The target is a YqcC family protein from Luteimonas gilva.

Target sequence: MVLPRCADNQGRAMSGLHERALASADAIETELRRIGAWRDEPLPEGAYGFRKAFAADTMAFEEWLQFVLLPRVREIVATGGAFPPRSQVGTYAIRNLDGREDCERLIGLLCEFDYLFASA

Starting binder sequence: MSEEEKEKMKEFIRKNKRKLREKKKKSKDPELIDRLEDAIEEASLIEDWGLFSEEYLKYLKRILKEILNE

Predicted complex (target, then binder):
């Protein structure tokens, strides 16, 4: 797929994009639970003082999804806010989860998440 | 991260990309510059989402200052 990622997410298709983003977040959570990566306990407070972009110094990538990314997506949906013009979380996931057979579906879902913002 | 901090981060990256490229050609420690470029590349993958910690921003600014002023 060779589409401009940021061509015009400013279209503000608020209900359509918000519905798709929420469905994507729900699918990602479901997959995290299926593979046993969803935590029932909060992270230690110090985990949020990370010094890497995806917090790889203080938490697993799956924990970053659960505690950082998904809450932000859901906050934007709940407030009717505008989504950022692009996302490359799937790009990062490919690099970080390569070789983990159990994560192939999760990687696919994250690439689909990225595409929400490229095709709007 | 606030909208103001997001814009400061984006401006920081843009302003210094050219300087880093030129500095790398003349640097005694091009691996340090490579590490900074890698960190900036990772940040760019999610930069518009405002999910960076203040410690991350401080770290990048400190390393860049060392490279460009030294």

All structures and binding changes described here are a computational model's predictions, not experimental observations.

The first variant was E41L+K58A. After these replacements, the predicted affinity for the target was much higher. The starting binder had no reliable docked position, whereas this one settled with L41, on its second helix, against the target's Q88, T91 and Y92. Leucine can cover a tyrosine ring and a threonine methyl without the cost of burying a charge, which plausibly explains the gain. A58, on the third helix, made no lasting contact, but since the two came together, L41 could not be given sole credit. Both were kept in the best design so far.

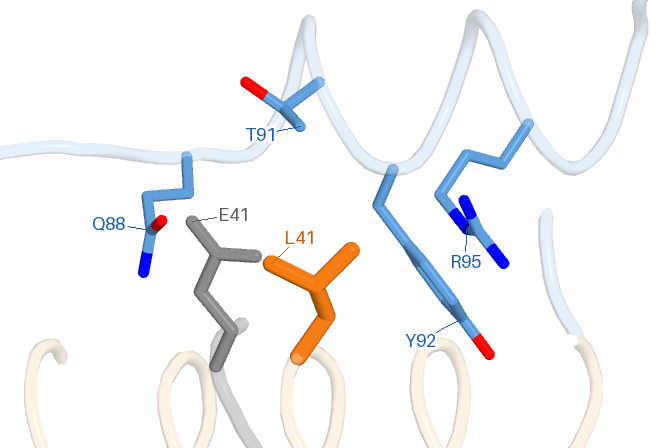
E41L beside target Q88, T91, Y92 and R95, with the old binder laid onto the new pose, the old side chain gray, the new one orange and target residues blue. Each close-up shows one of several predicted models, with close polar atoms joined by dashes; the text counts only contacts that most of the models share.

Y56V, on the binder's third helix, appeared inconsequential for predicted binding. The tyrosine had hydrogen-bonded to target W64 and rested against W64 and V68, while the shorter valine only grazed target Y48. Those lost contacts apparently contributed little, but with nothing gained, Y56 stayed.

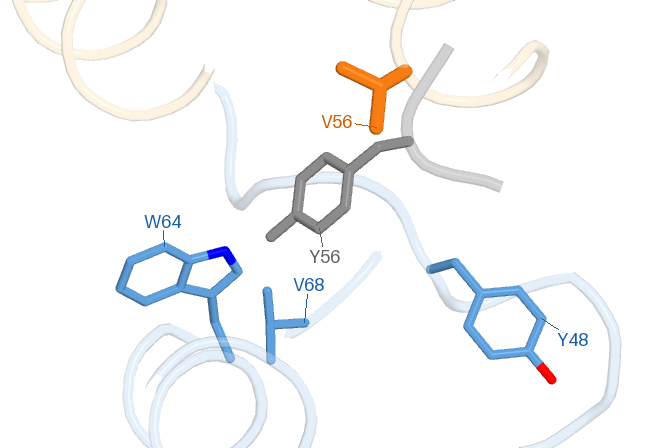
Y56V with target residues Y48, W64 and V68.

The bottom line on W49E+Y56M was far poorer predicted binding. Binder W49, at the end of the second helix, had sat among the target's L69, V73, I76, F83, P84, S87, F113 and F117, with a backbone hydrogen bond to R72. The variant could no longer be placed reliably. Since valine had been tolerated at 56, the likelier cause was putting a charged glutamate into a largely hydrophobic pocket. Neither replacement was kept.

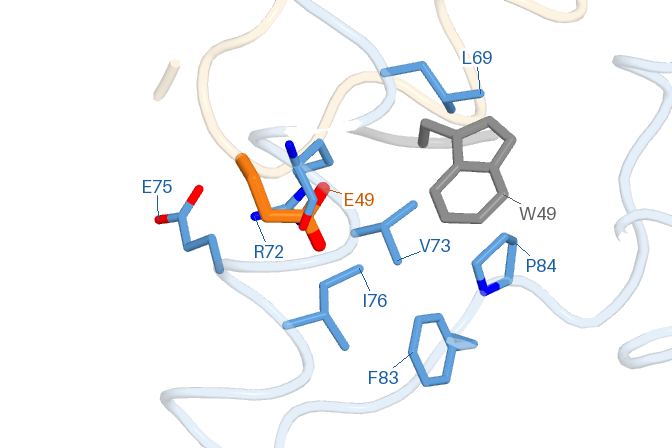
W49E laid onto the earlier design's pose, with target L69, R72, V73, E75, I76, F83 and P84.

When L45V was modeled, the complex with the target was destabilized. From the binder's second helix, leucine had reached target W64, Q88, V89 and Y92, but valine touched only W64 and Q88. Both side chains are hydrophobic, so the problem was probably reach, perhaps compounded by valine's weaker preference for helices. L45 remained.

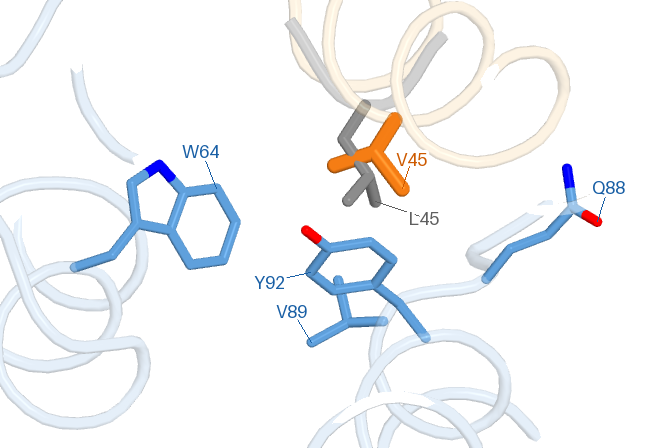
L45V with target residues W64, Q88, V89 and Y92.

Had D48Q+W49F gone ahead, the best design so far would have been the better binder, according to the prediction. Binder D48 had formed a salt bridge with target R86, whereas the glutamine lay against P84. F49 kept the backbone bond to R72 and still met F83, P84, S87 and F113, but lost L69, V73, I76 and F117. The smaller ring seemed to underfill the pocket, although this pair alone could not apportion the loss. It was dropped.

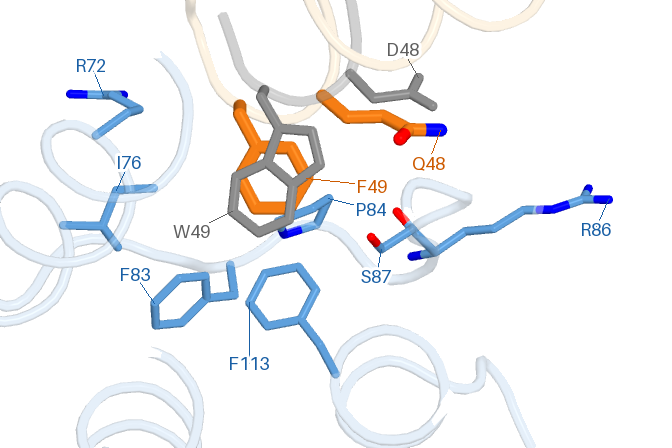
W49F and D48Q with target R72, I76, F83, P84, R86, S87 and F113.

After D48F, the computed affinity was much lower. The aspartate's salt bridge to target R86 gave way to a complex with no dependable arrangement. This binder position faces a largely polar target loop, where a bulky ring unable to hydrogen-bond was presumably a poor fit. The replacement was discarded.

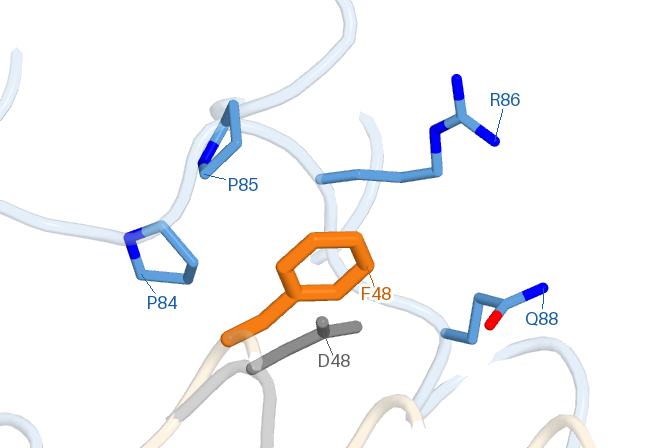
D48F with target residues P84, P85, R86 and Q88.

L45N appeared severely detrimental to modeled binding. The leucine's contacts with target W64, Q88, V89 and Y92 were replaced by no settled binding mode at all. Asparagine is close to leucine in size, but its amide needs hydrogen-bond partners, which this mostly nonpolar patch probably could not supply. Leucine was retained.

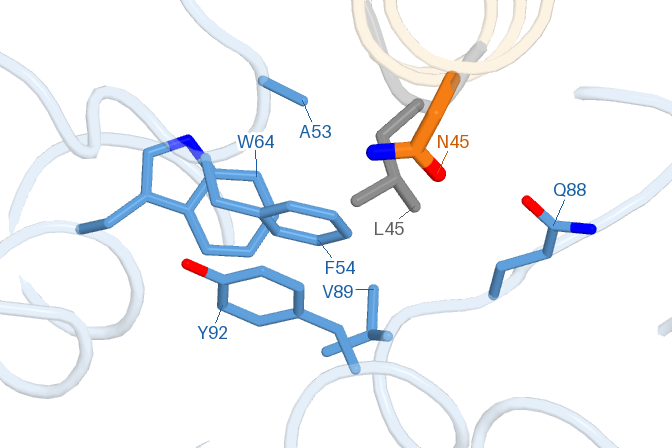
L45N with target A53, F54, W64, Q88, V89 and Y92.

For D48Q on its own, the bottom line was improved predicted binding. The salt bridge to target R86 went, but the glutamine lay along R86 and S87 and hydrogen-bonded to both the backbone and the side chain of Q88. Binder W49 also gained a hydrogen bond to target S87. Being longer than aspartate, and able to donate as well as accept hydrogen bonds, glutamine seemed a better match for this loop. The result also pointed to W49F as the liability in the earlier pair. Q48 joined the best design so far.

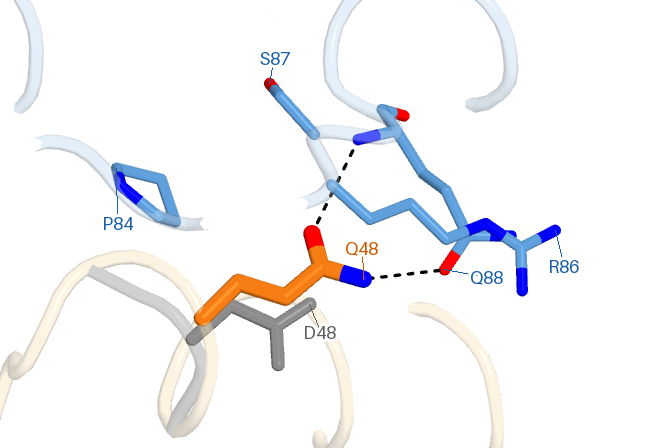
D48Q with target residues P84, R86, S87 and Q88.

When E37R+L51I was modeled, the complex was strongly destabilized. E37, on the binder's second helix, had formed a salt bridge with target R95. Arginine still touched R95 but put one positive charge next to another, and binder D34 lost its backbone hydrogen bond to that residue. In the binder loop after this helix, I51 kept the leucine's contact with target V68 and added W64. Repulsion was therefore the more persuasive explanation, though it was not tested separately. Both replacements were set aside.

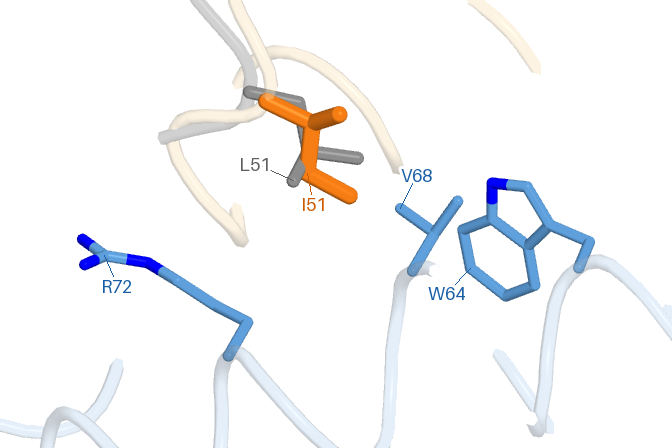
L51I with target residues W64, V68 and R72.

Adopting L45R would have left the best design so far as much the stronger predicted binder. Leucine had been nestled against target Q88, V89 and Y92, and with arginine there was no trustworthy docked position. A long, charged side chain likely could not be buried there, consistent with the result for asparagine. It was not adopted.

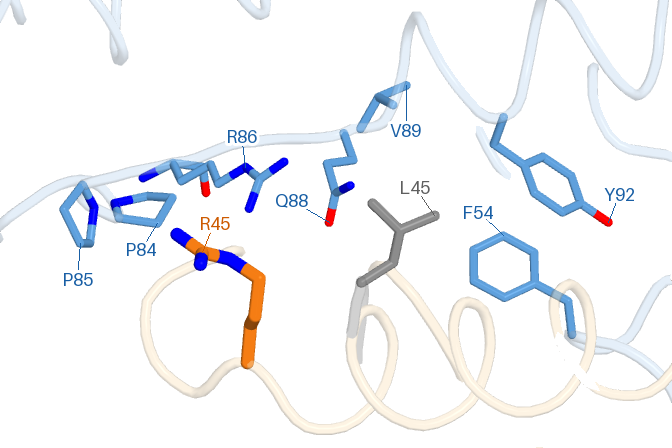
L45R laid onto the earlier design's pose, with target F54, P84, P85, R86, Q88, V89 and Y92.

After Q48A+E55M, the predicted affinity dropped sharply. Alanine has neither the length to lie along target R86 and S87 nor the amide to bond with Q88, and the model could not settle on a complex. E55, on the binder's third helix, had only brushed target Y48, so losing the glutamine was the more probable cause. Neither replacement went forward.

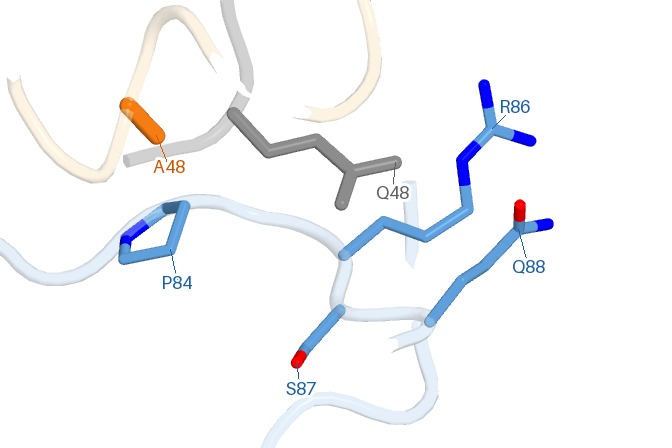
Q48A with target residues P84, R86, S87 and Q88.

L45V+Y59L appeared detrimental to computed binding. Valine again touched target W64 and Q88 while missing V89 and Y92. On the binder's third helix, Y59 had rested against target R51 and F54 and hydrogen-bonded to the F54 backbone, whereas leucine merely skimmed K52 and A55. New packing of binder Q48 against target Q88 did not make up the difference. Because L45V had already hurt by itself, the share due to Y59L was unclear. The pair was left out.

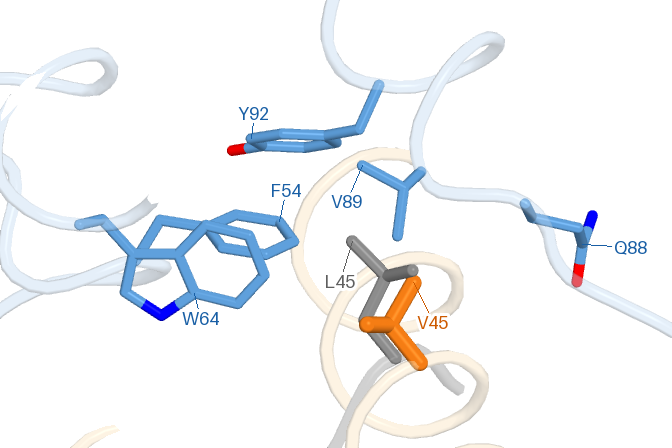
L45V with target F54, W64, Q88, V89 and Y92.

The bottom line on L41T+E42Y was far weaker binding in the model. Of the leucine's target partners Q88, T91 and Y92, the smaller, more polar threonine kept only Y92. Next door on the binder's second helix, E42 had lain against target F54 and Y92 and hydrogen-bonded to the latter. Tyrosine lost all of this and made only glancing contact with W64. Either replacement could have done the damage, since both reduced coverage around Y92, and neither was kept.

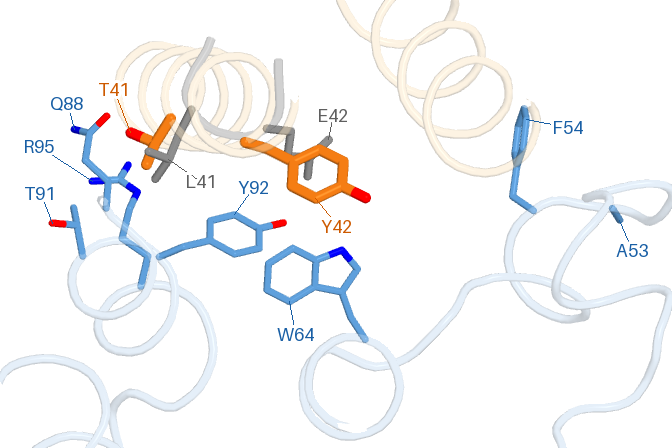
L41T and E42Y with target A53, F54, W64, Q88, T91, Y92 and R95.

When D38T+G50K was modeled, the complex was stabilized. On the binder's second helix, position 38 traded a salt bridge with target R95 for a hydrogen bond to it. In the following loop, K50 barely reached target R72, just as glycine had. These contacts did not explain the gain. A neutral threonine may have eased the crowding of negative charge beside binder D34 and E37, or lysine may have restrained the loop, but neither was tested alone. Both entered the best design so far.

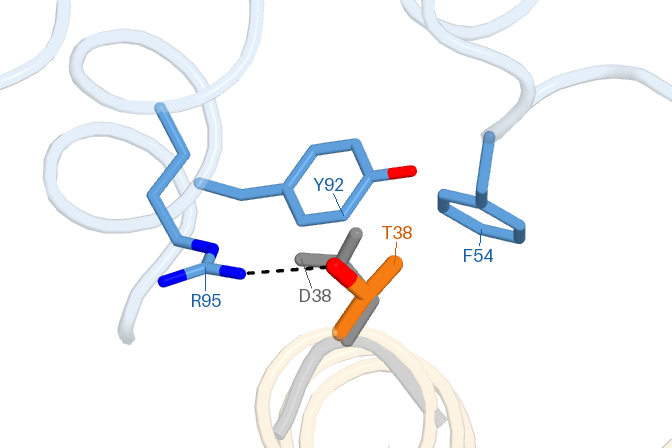
D38T with target residues F54, Y92 and R95.

Had F12W+Y59L gone ahead, the best design so far would have been the better predicted binder by a wide margin. F12, on the binder's first helix, had made no lasting contact, while tryptophan reached target I94. Meanwhile, leucine at 59 lost the tyrosine's contact with target F54 and found no regular partner. Losing that aromatic pairing may have outweighed the new contact. The variant was rejected.

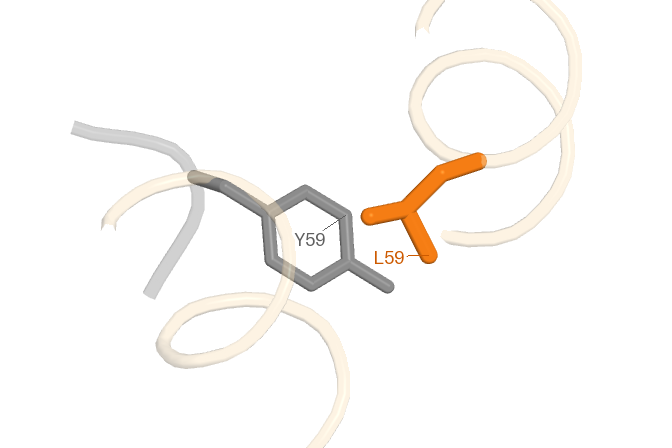
Y59L with the old binder laid onto the new pose, and no target residue near enough to be drawn.

After L41E+L51Y, the expected affinity was much lower. Binder L41 had covered target Q88, T91 and Y92, and L51 had rested on W64 and V68. With the starting glutamate restored, the binder once again lacked a reliable docked position. That supported a need for a nonpolar residue at 41, though the bulkier tyrosine at 51 may also have interfered. Both leucines stayed.

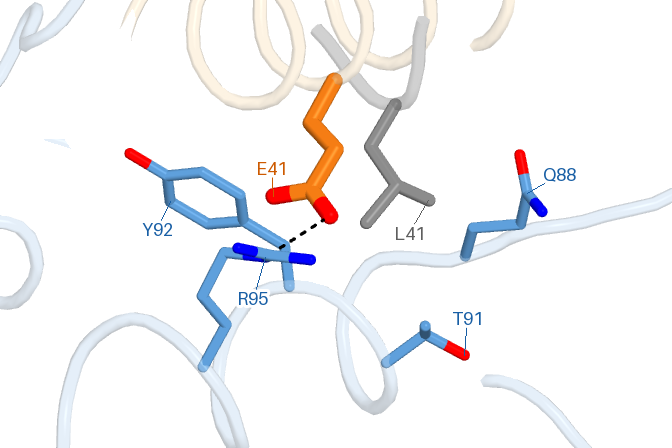
L41E with target residues Q88, T91, Y92 and R95.

F12W alone appeared inconsequential for predicted binding. Neither phenylalanine nor tryptophan held a lasting contact with the target, and the earlier contact with I94 did not recur. This suggested that the large loss with F12W+Y59L had come from Y59L, or from the combination. F12 was left in place.

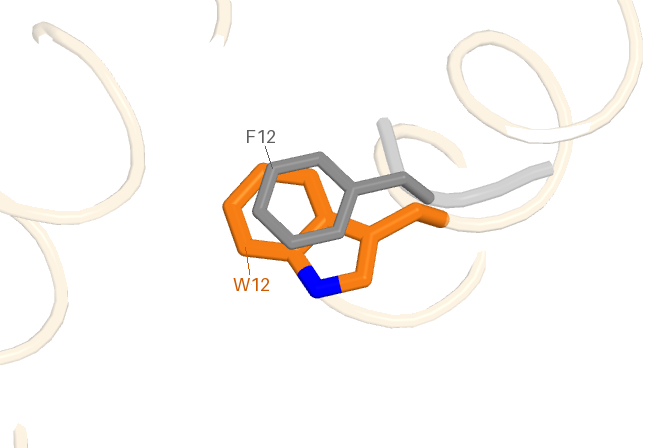
F12W, with no target residue near enough to be drawn.

The best design overall carried D38T+E41L+D48Q+G50K+K58A. It was predicted to bind far better than the starting design, with a confidently modeled interface.

Final binder sequence: MSEEEKEKMKEFIRKNKRKLREKKKKSKDPELIDRLETAILEASLIEQWKLFSEEYLAYLKRILKEILNE

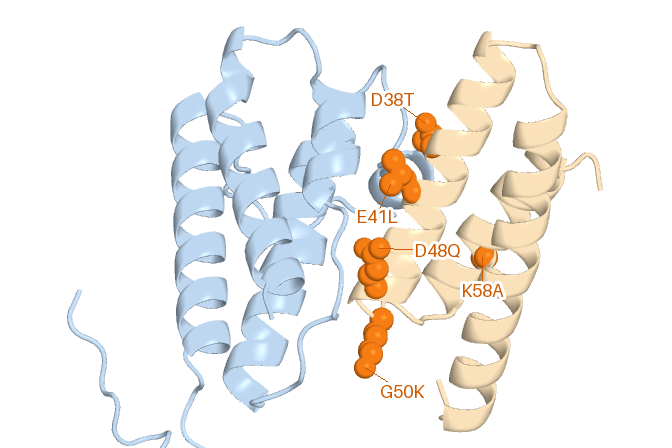
The whole final complex, with the target pale blue, the binder pale orange and the side chains that differ from the start as orange spheres.

For this target, the predictions favored an interface carried mainly by the binder's second helix. Its nonpolar core was tryptophan at 49, filling the pocket lined by target L69, V73, I76, F83, F113 and F117, and leucines at 41 and 45, covering target Q88, V89, T91 and Y92. Variants with smaller, polar or charged side chains at these positions all fared worse.

Around that core, the predictions favored glutamine at binder position 48, hydrogen-bonding to target Q88, over aspartate and especially over a bulky hydrophobic ring. Target R95 was best met by the acidic D34 and E37 with a neutral hydrogen-bonding partner at 38, and a positive charge at 37 looked like something to avoid. On less direct evidence, it seemed worth keeping binder E42 against target Y92, binder L51 against target W64 and V68, and binder Y59 against target F54. Positions 12 and 56 tolerated the single replacements tried, with no predicted gain.